Edits to a Minibinder Against an MGH1-like Glycoside Hydrolase Domain

The target is a mannosylglycerate hydrolase MGH1-like glycoside hydrolase domain-containing protein from Actinomycetes, and the chain used here may be one domain of it. Glycoside hydrolases cut the bonds that link sugars. The binder is a minibinder of 89 residues.

Target sequence: MRLLEGPRFCGHPDLRYALVPSTSPVSRDFRPREYWRGPVWPVLTWLFCWAFERRGWSERAFLLRQEGLRQAGDGSFAEYYEPFTGEPLGSMQQSWTAAAVLDWLG
Starting binder sequence: MSKKDKIKKEIEKLIKEIRRLVEKIIKAAKKGGKKDDEEAMAQALEVAAFAKEAKRAAEESDDEDKAELAVLIMEAALDFFEDQKKKLQ

Folding the sequences together gives this model.
Amino acid sequence: MRLLEGPRFCGHPDLRYALVPSTSPVSRDFRPREYWRGPVWPVLTWLFCWAFERRGWSERAFLLRQEGLRQAGDGSFAEYYEPFTGEPLGSMQQSWTAAAVLDWLG
Amino acid sequence: MSKKDKIKKEIEKLIKEIRRLVEKIIKAAKKGGKKDDEEAMAQALEVAAFAKEAKRAAEESDDEDKAELAVLIMEAALDFFEDQKKKLQ
């Protein structure tokens, strides 16, 4: 939990949004445009928001959800996003991403 | 035992529990046959696919942070599956 909010993940200063990259930006394996090697996946953001709420961490869940909404604000609803620039990657108008955004607006 | 070995054992434990819980969700959803039951099954399968991808990514790397992320994803998935199982009752 502290790991996710620290500088290796959500707290990394170069992130466009304070979200969880699929690989830490300080890792040798980090590749910011490659699938599971760095990009931020809205489905994973949604899952962590859900888990935080279930554990009673509503303020943390709210902050993460708000960052997820900011990321999707361009309407791309991408499968995943480049973590430093916010560039949409993968499939556009991904149904899971759209469902997550609708749930967050709800 | 090293930190890496402890995390690897935890991943193996979590993936077994994920399989067990997802199998129960699938059985319950098929018996119900309702639209909400089908949606719960579809969500469980998608979340399970992401947990398996996180496990695969951790296995391909010596990065302890990636392995720790996989554990966190799997724990969140288990919490989600427990809730889904309750909704199917």

The site on the target combines a helical stretch, running from Val43 to Arg55, with nearby loops. It is rich in greasy and aromatic side chains, among them Leu44, Trp46, Leu47, Phe48 and Trp50. Charged residues surround this surface: Arg8, Arg37, Arg54 and Arg55 are basic, and Asp29 is acidic. The binder meets the site with its helices 2 and 3 and the loop between them. Every structure and every binding effect described here is computed; nothing has been measured. Each mutant is compared with the template, the best design so far, which at first is the starting binder.

The first mutant carries p.Ala76His. In the template, Ala76 lies on binder helix 3 against the target's Leu47 and Phe48. When p.Ala76His is modelled, the complex with the target is strongly destabilized. The prediction offers no dependable placement, so no new contacts can be described. Histidine is probably too bulky for a spot that holds alanine. The template stays as it was.

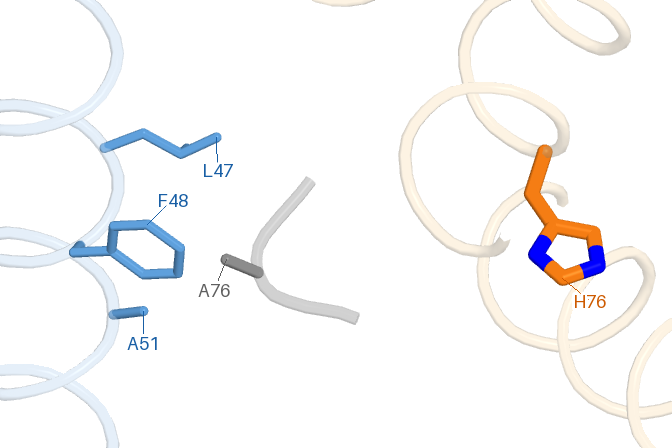
p.Ala76His laid onto the earlier design's pose, with the old side chain gray, the new one orange, and target residues Leu47, Phe48 and Ala51 blue. In every panel, a dashed line is a polar contact in that particular model; only those that persist from model to model count as bonds in the text.

The second mutant combines p.Ala57Leu, p.Asp65Ala and p.Glu68Met. Ala57, on helix 2, touches the target's Trp36. On helix 3, Asp65 contacts target Arg8 and Phe9 and forms a salt bridge with Arg8, while Glu68 rests on target Leu3. As far as binding the target goes, the trio is predicted to be highly detrimental. The modelled pose is too uncertain to read contacts from. Loss of the negative charge facing Arg8 may contribute, but the edits are not separated. The template is kept.

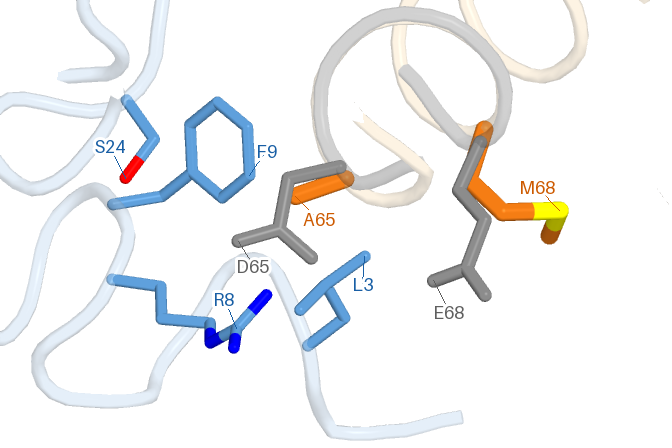
p.Asp65Ala and p.Glu68Met, with target residues Leu3, Arg8, Phe9 and Ser24.

The third mutant carries p.Glu68Met, p.Ile73Lys and p.Phe80Val, all on helix 3. Glu68 touches target Leu3, Ile73 lies against target Leu44 and Phe48, and Phe80 covers target Trp46, Leu47 and Trp50. Once this variant is considered, binding to the target is expected to fall sharply relative to the template. No trustworthy arrangement of the two chains is returned. A charged lysine among nonpolar target residues is one likely problem, though the trio hides each edit's share. The template is unchanged.

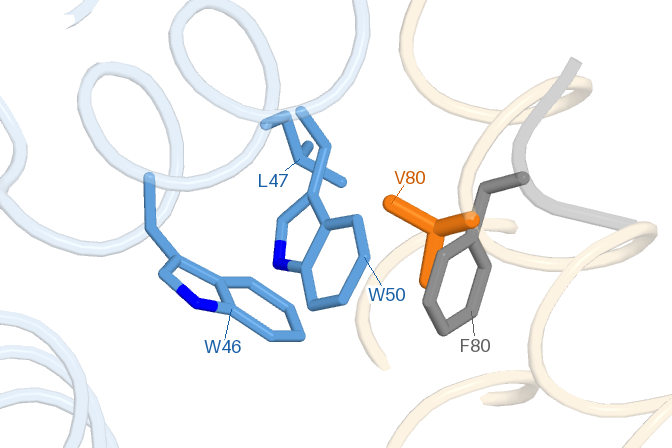
p.Phe80Val, with target residues Trp46, Leu47 and Trp50.

The next mutant has a single edit, p.Asp83Met. Asp83 is on helix 3, against the target's Trp50 and in the neighborhood of its basic Arg54. A note on this one: with p.Asp83Met in place, the binder is predicted to bind the target much worse. The interface is not modelled reliably enough to list new contacts. Methionine cannot supply the negative charge that aspartate offers near a basic patch, which may explain the loss. The mutant is set aside.

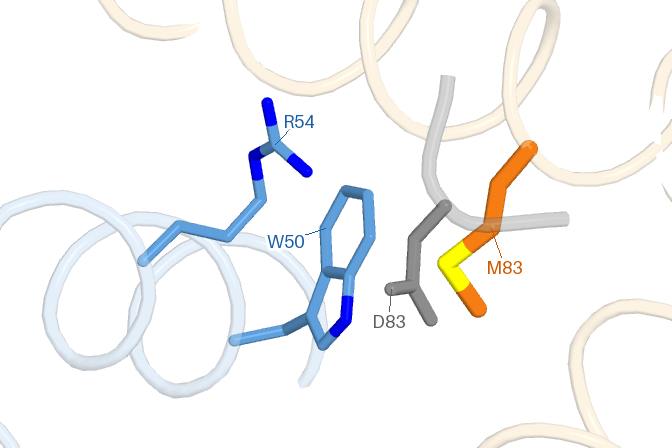
p.Asp83Met, with target residues Trp50 and Arg54.

The next mutant joins p.Glu68Met, p.Ala76Trp and p.Ala77Phe on helix 3. Glu68 contacts target Leu3, Ala76 sits against target Leu47 and Phe48, and Ala77 only grazes target Leu47. When the three edits are modelled, the complex with the target is strongly destabilized. The binder's position becomes uncertain, and its contacts with it. Two large aromatic rings in place of two alanines probably crowd the helix, although the test does not isolate them. The template remains.

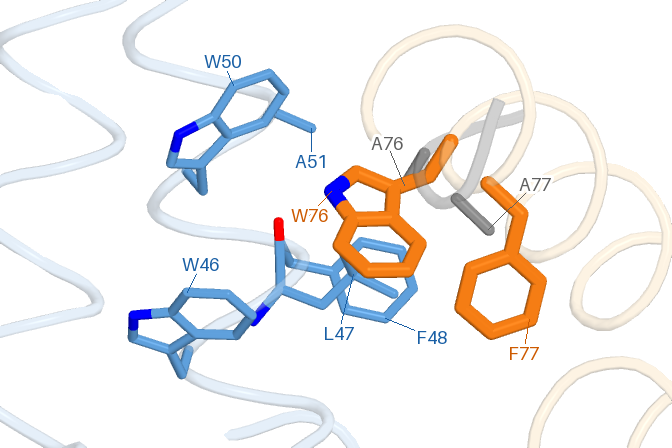
p.Ala76Trp and p.Ala77Phe laid onto the earlier design's pose, with target residues Trp46, Leu47, Phe48, Trp50 and Ala51.

The next mutant combines p.Gln43Ala, p.Glu53Ala and p.Asp65Glu. On helix 2, Gln43 touches target Trp96 and Glu53 lies against target Tyr35 and Trp36. Asp65, on helix 3, contacts target Arg8 and Phe9 and pairs with Arg8. As far as binding the target goes, this combination is predicted to be detrimental. Ala43 still meets Trp96, but Ala53 keeps only a faint touch on Trp36. Glu65 retains the salt bridge with Arg8 and loses Phe9. The shorter side chain at 53 may cost useful contact, but the edits cannot be ranked. The template stands.

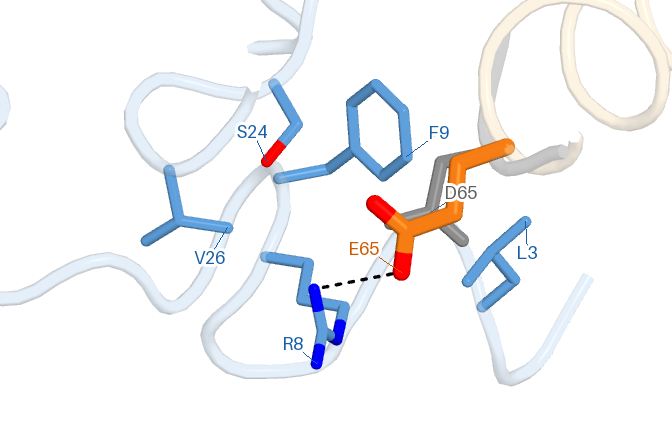
p.Asp65Glu, with target residues Leu3, Arg8, Phe9, Ser24 and Val26.

The next mutant tests p.Leu69Glu alone. Leu69 is on helix 3, in contact with the target's Phe9, Ser22 and Phe48. Once p.Leu69Glu is considered, binding to the target is expected to drop sharply relative to the template. The model gives no settled interface. The likely reason is that a charged side chain replaces a greasy one beside two target phenylalanines. The template is not altered.

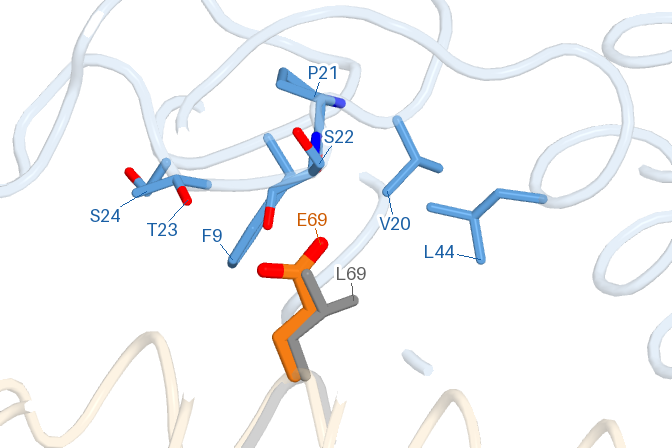
p.Leu69Glu, with target residues Phe9, Val20, Pro21, Ser22, Thr23, Ser24 and Leu44.

The next mutant carries p.Glu46Leu, p.Phe50Tyr and p.Lys86Asp. On helix 2, Glu46 touches target Trp96 and Phe50 contacts target Trp36, Trp41 and Val43. Lys86, on helix 3, sits near the like-charged Arg54 of the target. A note on this one: with the three edits in place, the binder is predicted to bind the target about the same. Leu46 reaches Val43 as well as Trp96, and Tyr50 keeps its neighbors and adds Leu44. Asp86 makes no lasting contact. Tyrosine preserves the aromatic ring at 50, which may help hold the interface level. None of these edits is carried forward.

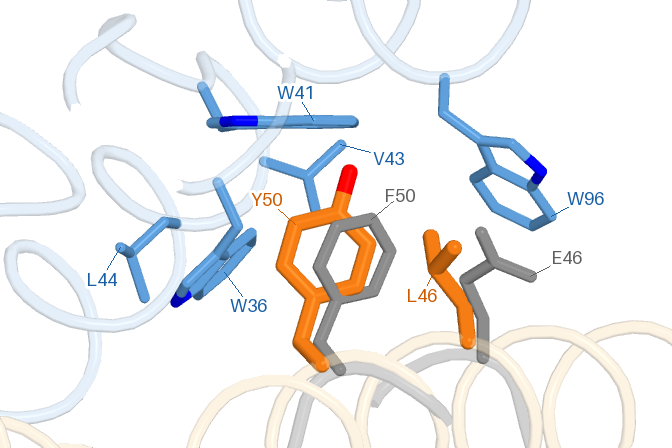
p.Phe50Tyr and p.Glu46Leu, with target residues Trp36, Trp41, Val43, Leu44 and Trp96.

The next mutant combines p.Gln43Pro, p.Phe50Tyr and p.Glu53Ile, all on helix 2. Gln43 touches target Trp96, Phe50 contacts target Trp36, Trp41 and Val43, and Glu53 lies against target Tyr35 and Trp36. When these edits are modelled, the complex with the target is strongly destabilized. Its geometry is not defined well enough to assign contacts. Proline generally disrupts helices, so p.Gln43Pro is a plausible contributor, but the trio does not prove it. The template stays.

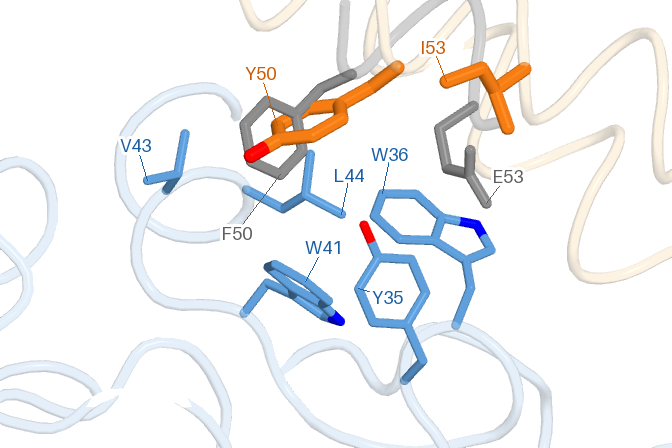
p.Phe50Tyr and p.Glu53Ile laid onto the earlier design's pose, with target residues Tyr35, Trp36, Trp41, Val43 and Leu44.

The next mutant has p.Ala54Val, p.Leu72Val and p.Glu75Gln. Ala54, on helix 2, brushes target Trp36. On helix 3, Leu72 contacts target Leu4 and Phe48, and Glu75 lightly meets target Arg55. As far as binding the target goes, the set is predicted to be detrimental. Val54 gains firmer contact with Trp36, Val72 adds target Met1, and Gln75 still only skims Arg55. Elsewhere, binder Lys66 gains a hydrogen bond to the backbone of target Ser22, while binder Val47 loses target Leu47 and binder Phe50 loses target Trp41. Those lost nonpolar contacts may outweigh the gains, but which edit is responsible is unclear. The template is retained.

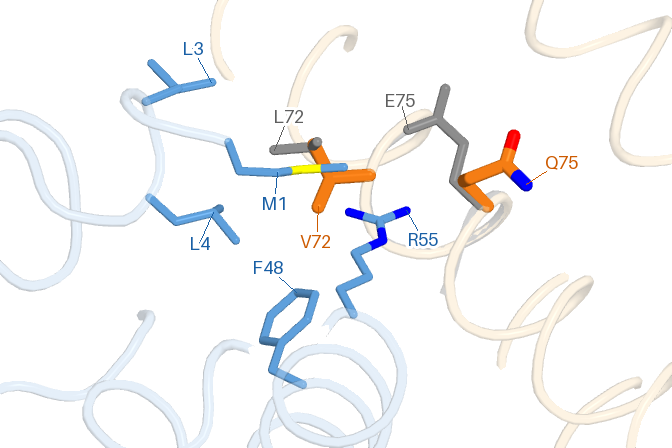
p.Leu72Val and p.Glu75Gln, with target residues Met1, Leu3, Leu4, Phe48 and Arg55.

The next mutant tests p.Phe50Pro alone. Phe50, on helix 2, contacts the target's Trp36, Trp41 and Val43. Once p.Phe50Pro is considered, binding to the target is expected to fall sharply relative to the template. The computed complex is too uncertain for a contact list. Proline both removes the aromatic ring and tends to break a helix, a likely source of the loss. The template is the same as before.

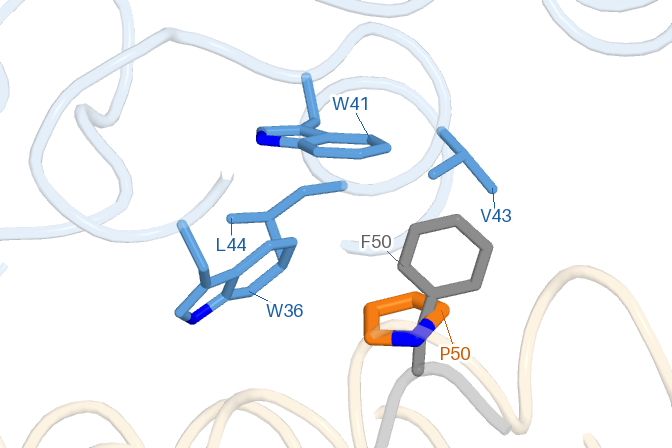
p.Phe50Pro, with target residues Trp36, Trp41, Val43 and Leu44.

The next mutant joins p.Glu46Met, p.Glu68Ala and p.Asp79Glu. Glu46, on helix 2, touches target Trp96. On helix 3, Glu68 rests on target Leu3, and Asp79 contacts target Arg54 with salt bridges to Arg54 and Arg55. A note on this one: with the three edits in place, the binder is predicted to bind the target better. Met46 meets Val43 and Trp96, Ala68 barely reaches Leu3, and Glu79 contacts Trp50 while keeping the salt bridge with Arg55. Unedited Asp65 gains target Ser24, and Lys66 gains a salt bridge with target Asp29. A greasy side chain at 46 may suit its nonpolar neighbors, but the credit cannot be divided. All three edits enter the new template.

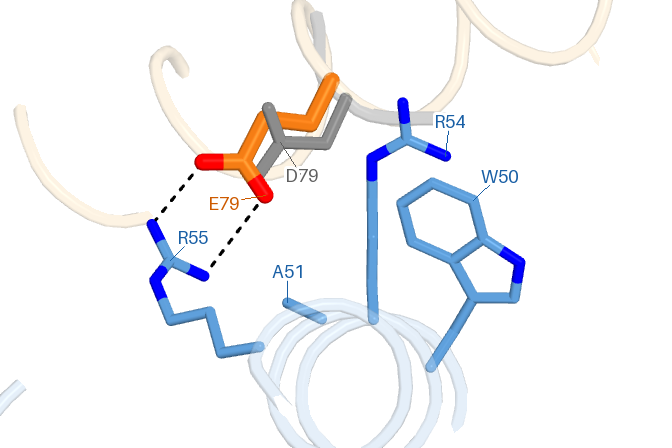
p.Asp79Glu, with target residues Trp50, Ala51, Arg54 and Arg55.

The next mutant places p.Ala76His on this new template. Ala76 again lies against the target's Leu47 and Phe48. When p.Ala76His is modelled here, the complex with the target is strongly destabilized. Once more no reliable pose emerges. The result agrees with the earlier inference that histidine is too large for this position. The template does not change.

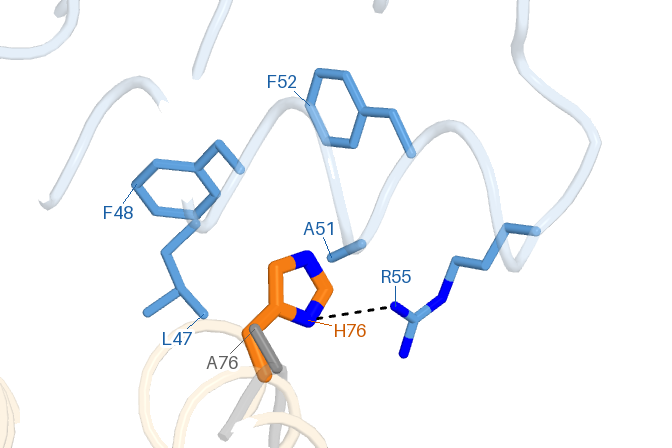
p.Ala76His, with target residues Leu47, Phe48, Ala51, Phe52 and Arg55.

The next mutant carries p.Asp65His, p.Glu79Asp and p.Lys86Arg on helix 3. Asp65 contacts target Arg8, Phe9 and Ser24 and pairs with Arg8. Glu79 touches target Trp50 and pairs with Arg55, and Lys86 sits near the like-charged Arg54. As far as binding the target goes, the trio is predicted to be highly detrimental. The model cannot place the partners with confidence. Histidine lacks aspartate's dependable negative charge opposite Arg8, one possible reason among three edits. The template holds.

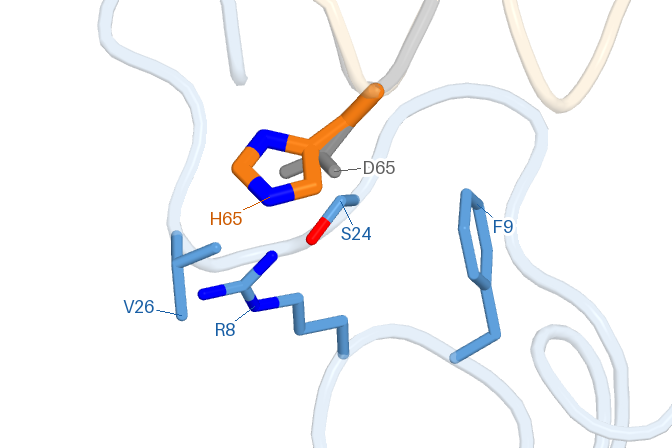
p.Asp65His, with target residues Arg8, Phe9, Ser24 and Val26.

The next mutant tests p.Ile73Thr alone. Ile73, on helix 3, contacts the target's Trp36, Leu44 and Phe48. Once p.Ile73Thr is considered, binding to the target is expected to decrease relative to the template. Thr73 makes only weak contact with Leu44, Leu47 and Phe48, and neighboring binder Leu72 loses Phe48. Threonine is smaller and more polar than isoleucine, so it probably fills this greasy region less well. The edit is not kept.

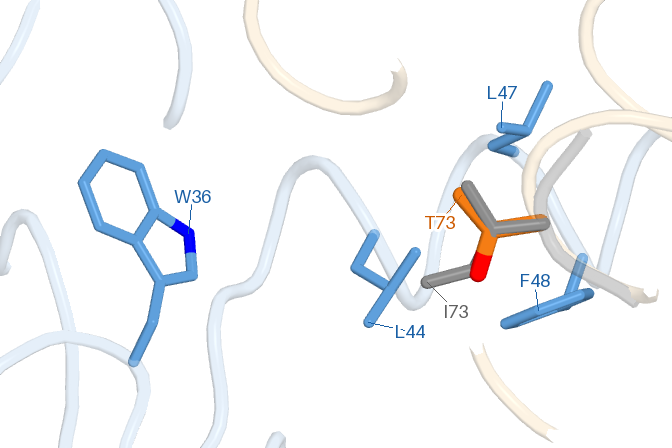
p.Ile73Thr, with target residues Trp36, Leu44, Leu47 and Phe48.

The next mutant has p.Ala57Met. Ala57, on helix 2, now just grazes the target's Trp36. A note on this one: with p.Ala57Met in place, the binder is predicted to bind the target worse. Met57 contacts Trp36 and Arg37, and binder Glu60 gains a salt bridge with Arg37, while binder Phe50 loses target Leu44. These contacts do not explain the decline, since more is gained than lost. The template stays in use.

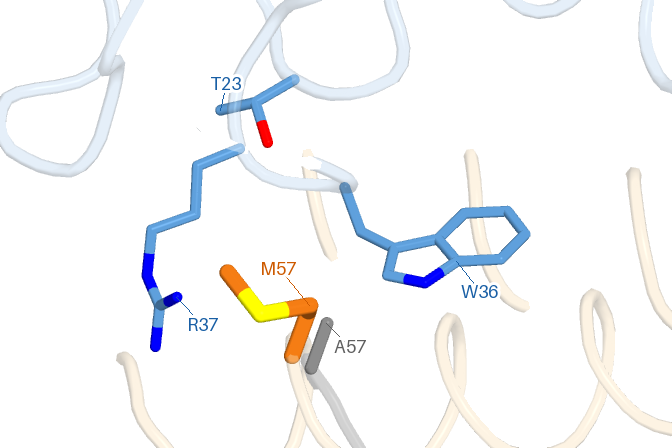
p.Ala57Met, with target residues Thr23, Trp36 and Arg37.

The next mutant combines p.Gln43Glu, p.Arg56Lys and p.Lys66Asn. Gln43 and Arg56, on helix 2, have no lasting contact with the target in this template. Lys66, on helix 3, touches target Thr23 and Asp29 and pairs with Asp29. When the three edits are modelled, the complex with the target is stabilized. Glu43 and Lys56 only skim Trp96 and Arg37. Asn66 keeps Thr23 and forms hydrogen bonds to Ser27 and to the backbone of Ser24. Binder Glu60 gains a salt bridge with Arg37, while binder Asp63 gives up its hydrogen bond to Ser27 and its closeness to the like-charged Asp29. Asparagine's polar side chain may suit the serines, but the trio is not resolved. All three edits join the template.

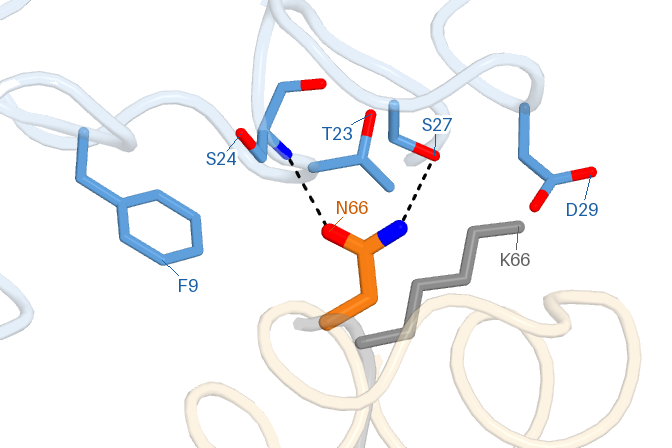
p.Lys66Asn, with target residues Phe9, Thr23, Ser24, Ser27 and Asp29.

The next mutant tests p.Phe50Met alone. Phe50, on helix 2, contacts the target's Trp36, Trp41 and Val43. As far as binding the target goes, p.Phe50Met is predicted to be beneficial. Met50 keeps Trp36 and Val43, gives up Trp41, and gains Leu44 and Leu47; binder Phe80 loses Leu47. Methionine's flexible, nonpolar side chain probably adapts well to this greasy surface. The edit is carried into the template.

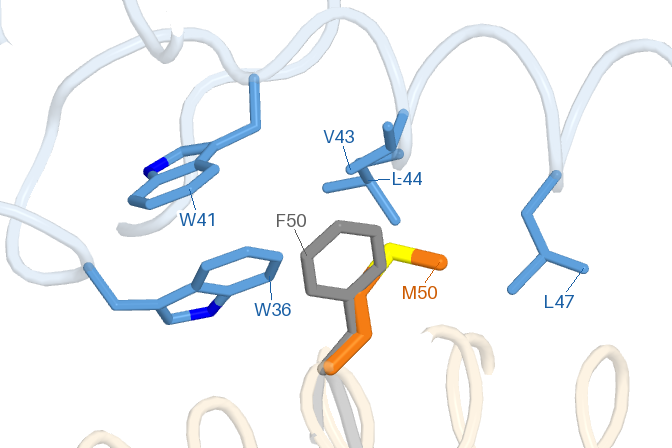
p.Phe50Met, with target residues Trp36, Trp41, Val43, Leu44 and Leu47.

The next mutant joins p.Asp65Val, p.Ala77Tyr and p.Asp83Asn on helix 3. Asp65 contacts target Leu3, Arg8 and Phe9 and pairs with Arg8. Ala77 skims target Leu47, and Asp83 touches target Trp50 and pairs with Arg54. Once this variant is considered, binding to the target is expected to fall sharply relative to the template. No dependable interface is predicted. Two negative charges that face target arginines are removed, a likely but unseparated cause. The template is left alone.

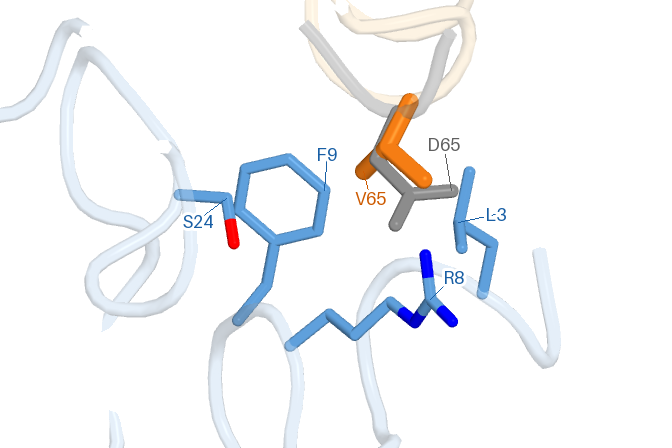
p.Asp65Val, with target residues Leu3, Arg8, Phe9 and Ser24.

The overall best design is therefore the template containing p.Phe50Met. It differs from the starting binder by p.Gln43Glu, p.Glu46Met, p.Phe50Met, p.Arg56Lys, p.Lys66Asn, p.Glu68Ala and p.Asp79Glu, and is predicted to bind far better than that start.

Best binder sequence: MSKKDKIKKEIEKLIKEIRRLVEKIIKAAKKGGKKDDEEAMAEALMVAAMAKEAKKAAEESDDEDNAALAVLIMEAALEFFEDQKKKLQ

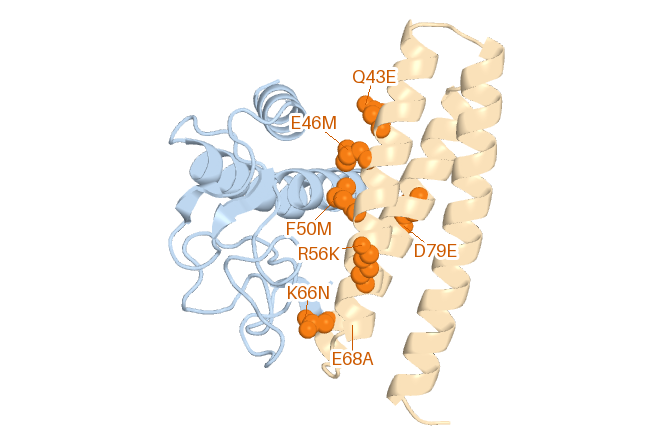
The whole complex, with the target pale blue, the binder pale orange, and the side chains that differ from the start shown as orange spheres.

What this target wants, so far as the predictions show, is a greasy center with acidic side chains around it. At the center, binder positions 69 and 73 favor leucine and isoleucine: glutamate at 69 is strongly disfavored, and threonine at 73 is disfavored. Position 50 favors methionine over phenylalanine, while proline there is very costly. Position 76 favors alanine, since histidine fails by a wide margin on two templates. Position 57 also favors alanine over methionine, for reasons the contacts leave open.

Around the center, position 83 favors aspartate, near target Arg54; methionine there is strongly disfavored. Aspartate at 65 pairs with target Arg8, and each group of edits that replaces it does worse, though none tests it alone. Glutamate at 79 pairs with target Arg55, but it arrives with other edits, as do methionine at 46 and asparagine at 66, so their separate value stays uncertain. The predictions advise against charge in the greasy center, bulk at position 76, proline at position 50 in helix 2, and loss of the acid at position 83.